The target was a winged helix-turn-helix domain-containing protein from an unclassified Polynucleobacter.

Target sequence: MMQYLSVFEALGNQTRLNAFNFIYRSGQNGARPKDIIEQYGLDSGTLDFHLKKLMAVNLITLRKGGTKGRYFPNQDLPKGLNQLFAEELLPH

Starting nanobody, numbered sequentially along its chain: EVQLVESGGGLVQAGESLRLSCAASGSSLSIFIAGWYRQPPGKQREGVAAIFPGGYTEYAESVKGRFAISKANAKNTVYLQMNSLRPEDTAVYYCKVLNPNGDYWGQGTQVTVSS

This is the structural model for those sequences.
Amino acid sequence: MMQYLSVFEALGNQTRLNAFNFIYRSGQNGARPKDIIEQYGLDSGTLDFHLKKLMAVNLITLRKGGTKGRYFPNQDLPKGLNQLFAEELLPH
Amino acid sequence: EVQLVESGGGLVQAGESLRLSCAASGSSLSIFIAGWYRQPPGKQREGVAAIFPGGYTEYAESVKGRFAISKANAKNTVYLQMNSLRPEDTAVYYCKVLNPNGDYWGQGTQVTVSS
Repeated sequence: MMQYLSVFEALGNQTRLNAFNFIYRSGQNGARPKDIIEQYGLDSGTLDFHLKKLMAVNLITLRKGGTKGRYFPNQDLPKGLNQLFAEELLPH
Repeated sequence: EVQLVESGGGLVQAGESLRLSCAASGSSLSIFIAGWYRQPPGKQREGVAAIFPGGYTEYAESVKGRFAISKANAKNTVYLQMNSLRPEDTAVYYCKVLNPNGDYWGQGTQVTVSS
């Protein structure tokens, strides 16, 4: 189901790209929707729409452990994607 | 900023080949996703090919075995080699590059394949 072209299209929206990057940087801690909203000045409905699109291409997962749900990067990301979003590896 | 300049389009006959180039400035190509889209006359833009960091590629079914995407990091250039061209490949072809900061589009180059 996960295909490179569908991932390329899903990340080709600035809001989804920002949200995914935030979630990726949050790693195993996970990302709360409110923190993403605060960082990028989004409304919750807009963010929810884009997060569902990211889940549909298996880039992120939602876990409701503990008190509230958090979004995490999928452990089975397409090969090559980690090289792109690892901040320590990106050029300045 | 990343700027993309496409070249290599033109008019060819069915069965011939073309090579599209997409030259990038302002960023290294080794750390981004690149791909090609096309928009046939009167139709929606569609994905053609993508190349991910590490050299992983995928193609639309309609072009598999005929088209090849590659990149030359020393020249900051992404290529689309188009072999065995068909009239249905006629379209404006767009280069697209994506990194964590955003996605960037070329201006488009026309490819016309006559029967």

All structures and binding effects here were computed, and none was measured.

The first candidate combined Y56->K in CDR2 with D103->R in CDR3, and its predicted interaction lost strength against the parent sequence, which stayed in place. The tyrosine had touched target Y4, K79 and G80, whereas lysine kept only Y4. Arginine reached further than aspartate, hydrogen-bonding to target Q14 and the G12 backbone, while the backbone of binder N101 lost its bond to Q14. The new bonds did not add up to a gain, and neither swap could be blamed alone.

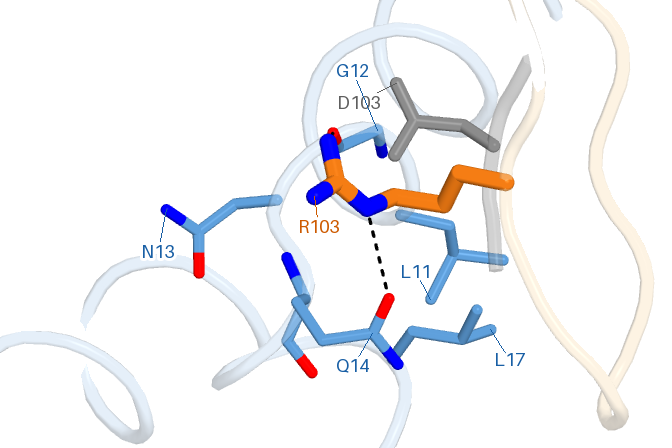
D103->R beside target G12, N13, Q14 and L17, with the old side chain gray, the new one orange and the target blue. In every panel, a dashed line is a polar contact in that particular model; the discussion ignores those that don't recur across predictions.

Next came F32->M in CDR1 with G54->T and Y59->I in CDR2, a set predicted to reduce affinity. Positions 32 and 54 only grazed the target before and after, and position 59 lost its faint touch on target L5. Nearby, binder Y56 let go of target K79 and binder E58 of target Q3. Such peripheral changes offered no clear explanation.

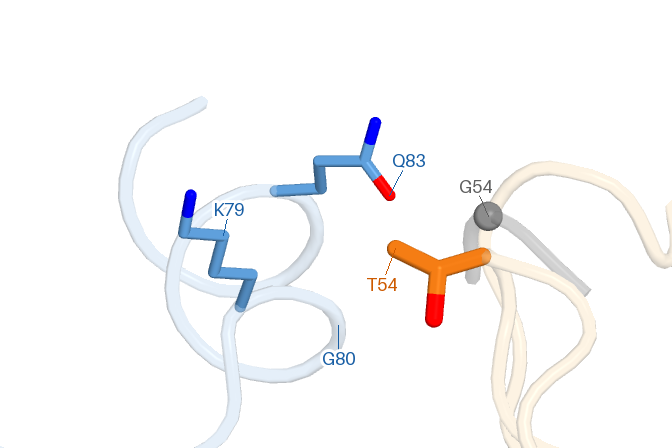
G54->T with target K79, G80 and Q83.

For Y56->L, together with K96->A and L98->F in CDR3, the model expected binding to fall steeply. Leucine 56 retained only target Y4, and phenylalanine 98 added target G12 to its contacts. Lysine 96 had laid its long side chain against target F8, which alanine could hardly reach. Uncovering that ring was a plausible cost, despite new contacts elsewhere.

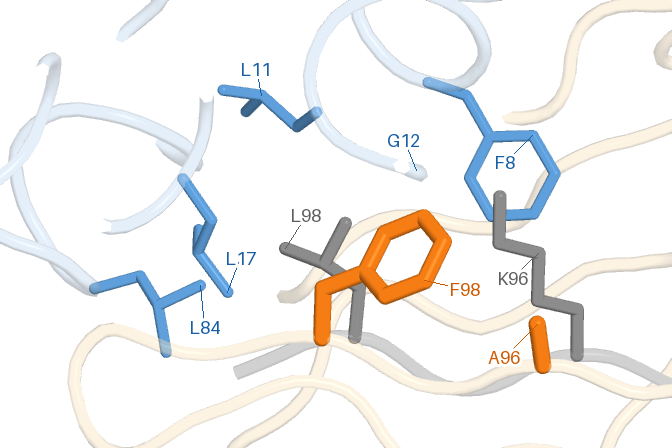
L98->F and K96->A near target F8, L11, G12, L17 and L84.

With L98->F alone, the modelled interaction kept about the strength of the parent sequence, and the swap was not adopted. The ring preserved leucine's contacts with target F8 and L11 and extended to G12 and L17, so either hydrophobic residue seemed to fit. That pointed toward the other swaps in the previous loss. The bond from binder N101 to target Q14 vanished here too, suggesting it was dispensable.

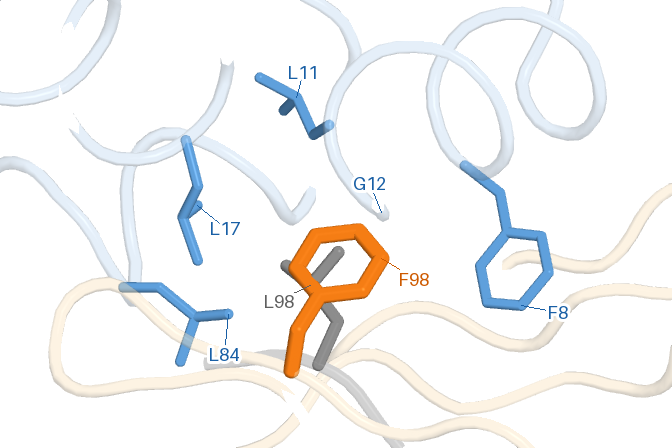
L98->F among target F8, L11, G12, L17 and L84.

The CDR1 swap I33->W was predicted to reduce affinity sharply. Isoleucine had nestled against target F8 and L84, but with tryptophan the nanobody could not be placed reliably, so there were no new contacts to read. The likely reason was that the bulky indole did not fit between those hydrophobic side chains.

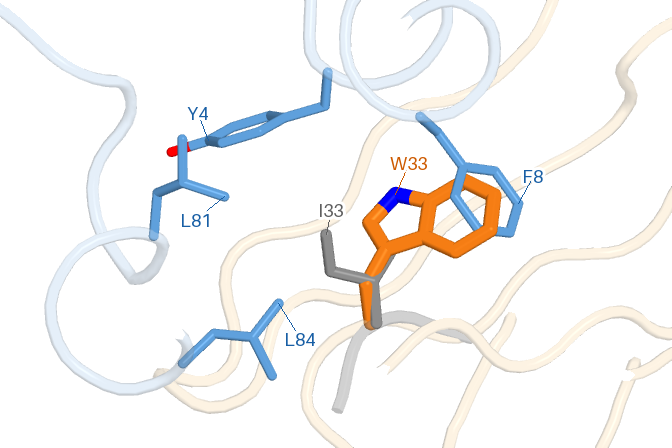
I33->W laid onto the earlier design's pose, with target Y4, F8, L81 and L84.

For E58->D in CDR2, binding was expected to rise, and this candidate became the parent sequence. Glutamate had hydrogen-bonded to the backbone of target Y4 and L5. Aspartate kept those bonds and the packing on both residues, giving up only target Q3. Backbone amides at the start of a helix are natural partners for a carboxylate, and the shorter side chain may have met them with less flexibility to lose.

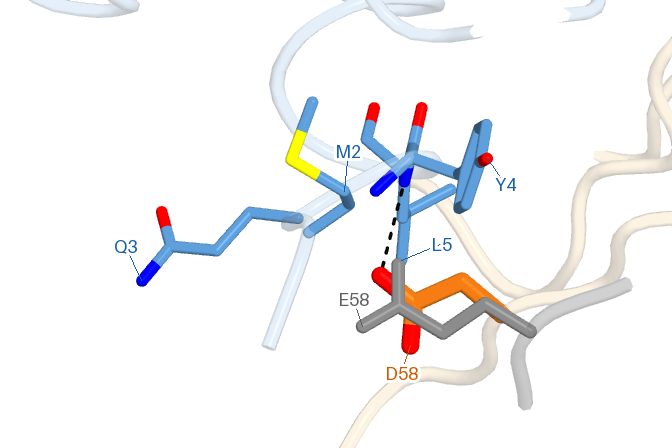
E58->D next to target M2, Q3, Y4 and L5.

The candidate carrying K96->W and D103->F lost a great deal of predicted strength, and its pose shifted. In the parent sequence, K96 touched target F8 and G12 and hydrogen-bonded to the G12 backbone; tryptophan kept only F8. Position 103 moved from the fringe of target G12 to L17 over to L5, F8 and E9. In the framework, R45 gained a salt bridge to target E9, while Y37 lost F8 and E9, and G47 lost its backbone bond to E9. The added bulk may have forced this rearrangement.

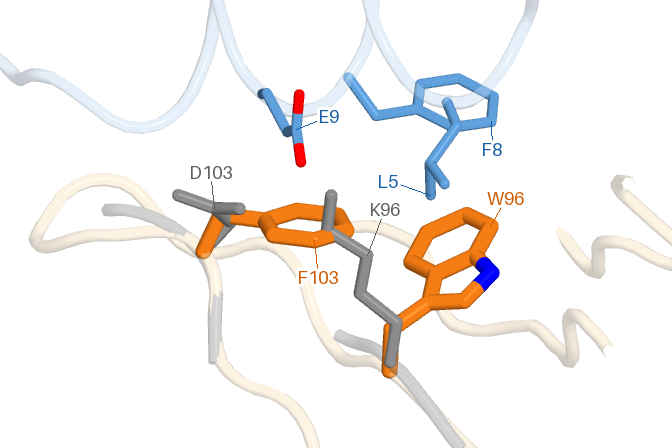
D103->F and K96->W with target L5, F8 and E9, the old binder laid onto the new pose.

G26->E in CDR1 came out neutral for predicted affinity and was left behind. Neither residue had a lasting contact with the target, so the added charge apparently had no partner. Binder Y56 picked up target G80, to no evident effect.

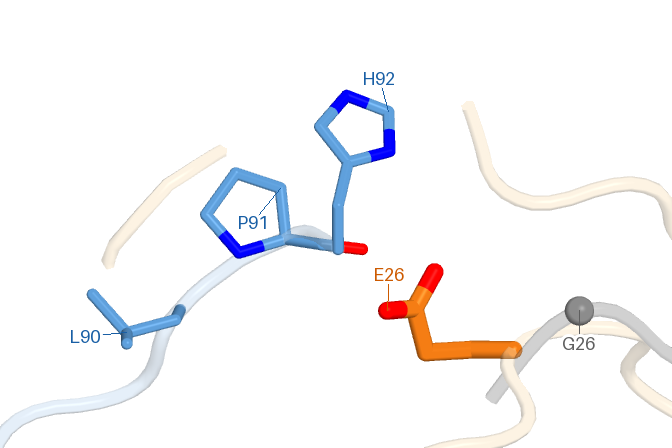
G26->E with target L90, P91 and H92.

For S27->L in CDR1 with D58->E, the model expected binding to fall. Position 27 stayed clear of the interface. Glutamate regained target Q3 and kept the backbone bonds to Y4 and L5, while contacts reshuffled elsewhere, with binder K96 losing its bond to target G12. Although the leucine could have contributed, the result agreed with the earlier preference for aspartate.

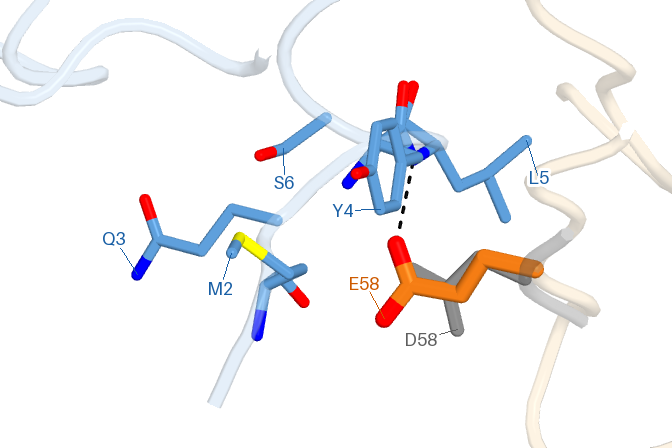
D58->E alongside target M2, Q3, Y4, L5 and S6.

Pairing S27->P with F52->Q in CDR2 weakened the predicted interaction. Again position 27 did not engage the target. Phenylalanine 52 had rested on target Y4 and V7, while glutamine touched Y4 and L81. A polar amide was probably a poorer match for this hydrophobic patch, though proline might also have altered CDR1.

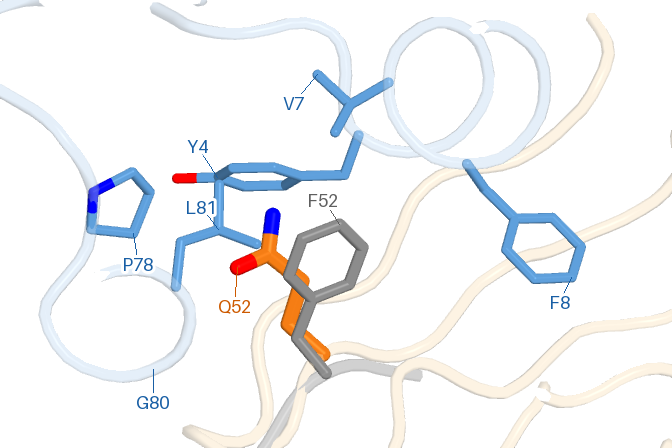
F52->Q facing target Y4, V7, F8, G80 and L81.

The CDR2 pair G54->D and Y56->V was predicted to enhance affinity, and it became the new parent sequence. Aspartate reached target G80, where glycine had made no stable contact, placing a negative charge near target K79 and the start of a helix. Valine gave up K79 but kept target Y4, just as lysine and leucine had in weaker candidates. Losing K79 therefore seemed not to decide the outcome, and the credit belonged to the pair.

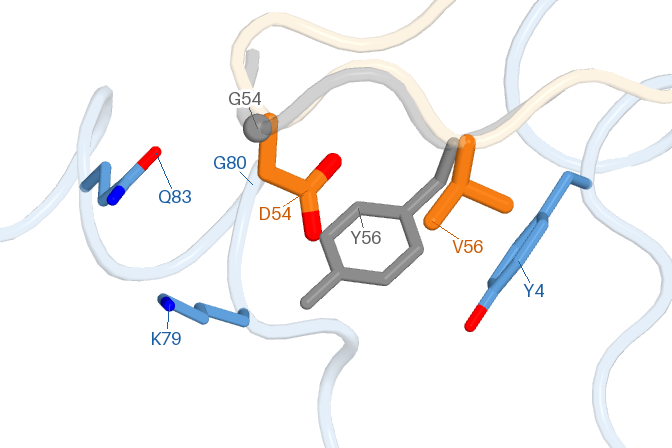
Y56->V and G54->D with target Y4, K79, G80 and Q83.

For N101->T and G102->S in CDR3, binding was expected to hold, and the parent sequence stayed. Position 101 traded contact with target L89 for a backbone hydrogen bond to Q14, while serine, like glycine, merely brushed target Q14 and L17. Binder D54 gained a bond to the target G80 backbone, and binder P53 lost target L84. These exchanges may simply have cancelled.

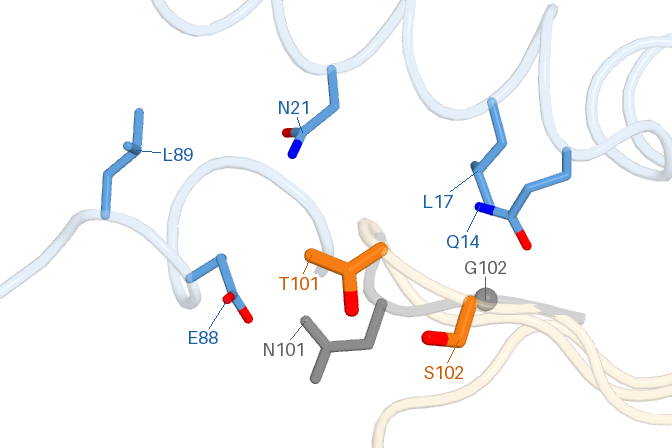
N101->T and G102->S near target Q14, L17, N21 and L89.

Combining I31->N in CDR1 with N101->T and G102->S also left the modelled strength about level, so nothing was carried forward. Isoleucine had only skimmed target L84, and asparagine lay just as lightly by Q83, L84 and E87. The other changes repeated those of the previous candidate. Position 31 appeared not to need a hydrophobic side chain.

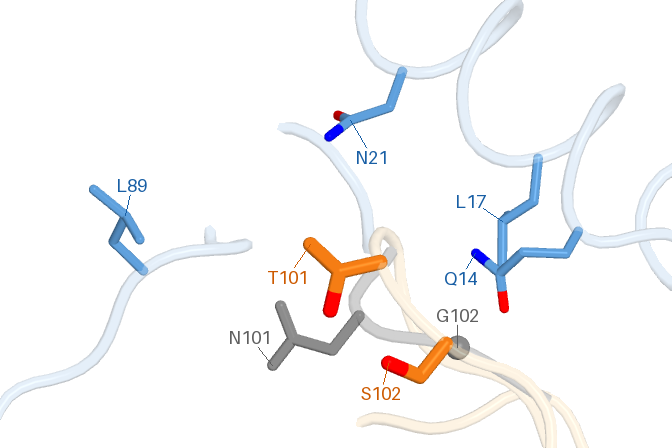
N101->T and G102->S with target Q14, L17, N21 and L89.

I31->N, G102->S and D103->G together raised predicted affinity and gave the next parent sequence. Asparagine 31 remained peripheral, and glycine 103, like the aspartate, made only glancing contact. Serine 102, however, now hydrogen-bonded to target Q14, as did the backbone of binder N101, and binder D54 again bonded to the target G80 backbone. This candidate differed from the previous one only in keeping N101 and taking G103. Glycine may have freed the loop to present the serine, but its effect was not isolated.

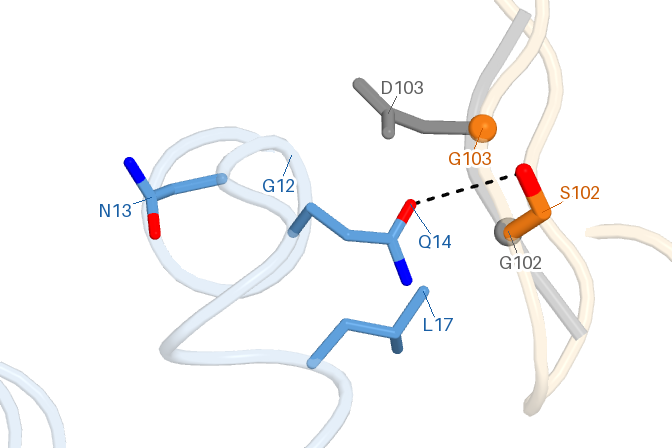
D103->G and G102->S beside target G12, N13, Q14 and L17.

For I33->V, with A50->W and D58->V in CDR2, the model expected binding to fall drastically. No trustworthy pose emerged, so only the old contacts offered clues. I33 had met target F8 and L84, the small A50 had sat against L5 and F8, and D58 had bonded to the Y4 and L5 backbone. Tryptophan probably crowded its site, and valine 58 had no side-chain acceptor for those bonds, but the effects could not be separated.

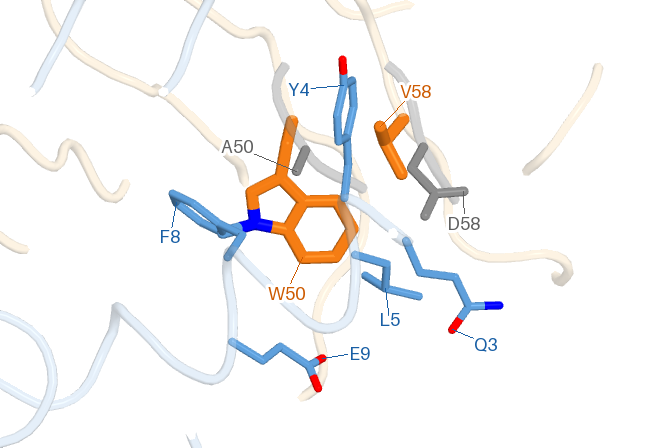
D58->V and A50->W with target Q3, Y4, L5, F8 and E9.

With A34->V in CDR1, Y59->A and G103->F, the predicted interaction kept roughly its strength, and the parent sequence was retained. Positions 34 and 59 still just brushed target F8 and L5, respectively. Phenylalanine 103 settled against target G12, N13 and Q14 without evident gain. Its tolerance here suggested that K96->W had been the greater problem in the earlier pair, and that glycine was not essential at 103.

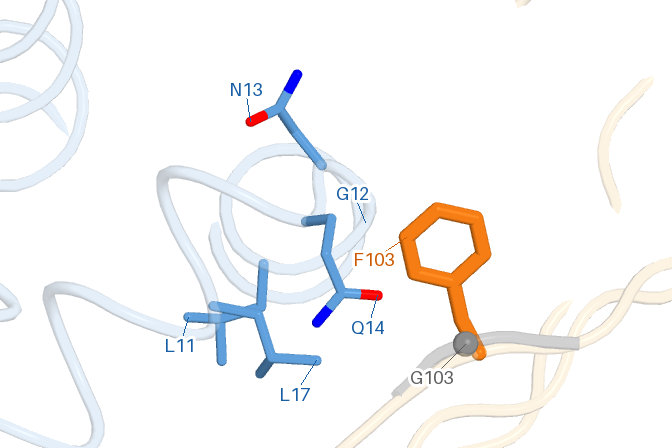
G103->F with target L11, G12, N13, Q14 and L17.

The best design overall carried I31->N, G54->D, Y56->V, E58->D, G102->S and D103->G. It had a confidently modelled interface and was predicted to bind far better than the starting nanobody.

Final sequence: EVQLVESGGGLVQAGESLRLSCAASGSSLSNFIAGWYRQPPGKQREGVAAIFPDGVTDYAESVKGRFAISKANAKNTVYLQMNSLRPEDTAVYYCKVLNPNSGYWGQGTQVTVSS

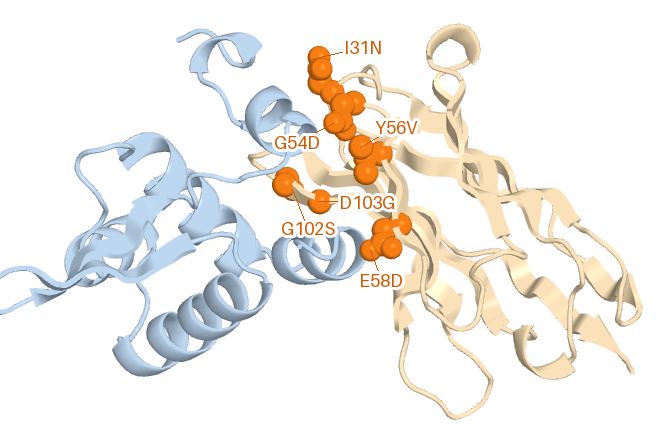
The whole final complex, with the target pale blue, the binder pale orange and side chains differing from the start as orange spheres.

Taken together, the predictions favored a snug, largely hydrophobic enclosure for target F8, built from binder I33, Y37, A50, K96 and L98, with phenylalanine also tolerated at 98. Lysine 96 supplied both a long chain and a bond to the target G12 backbone. Alongside, binder F52 and V56 covered target Y4, and P100 met target L84 and F85.

At the rim, they favored short polar side chains: aspartate at 58 for the target Y4 and L5 backbone and, as parts of combined swaps, aspartate at 54 for target G80 and serine at 102 for target Q14. They argued against tryptophan at 33 and, less directly, against bulk at 50, replacing K96, or a polar residue at 52. Extra contact alone, as with phenylalanine at 98 or 103, brought no predicted gain.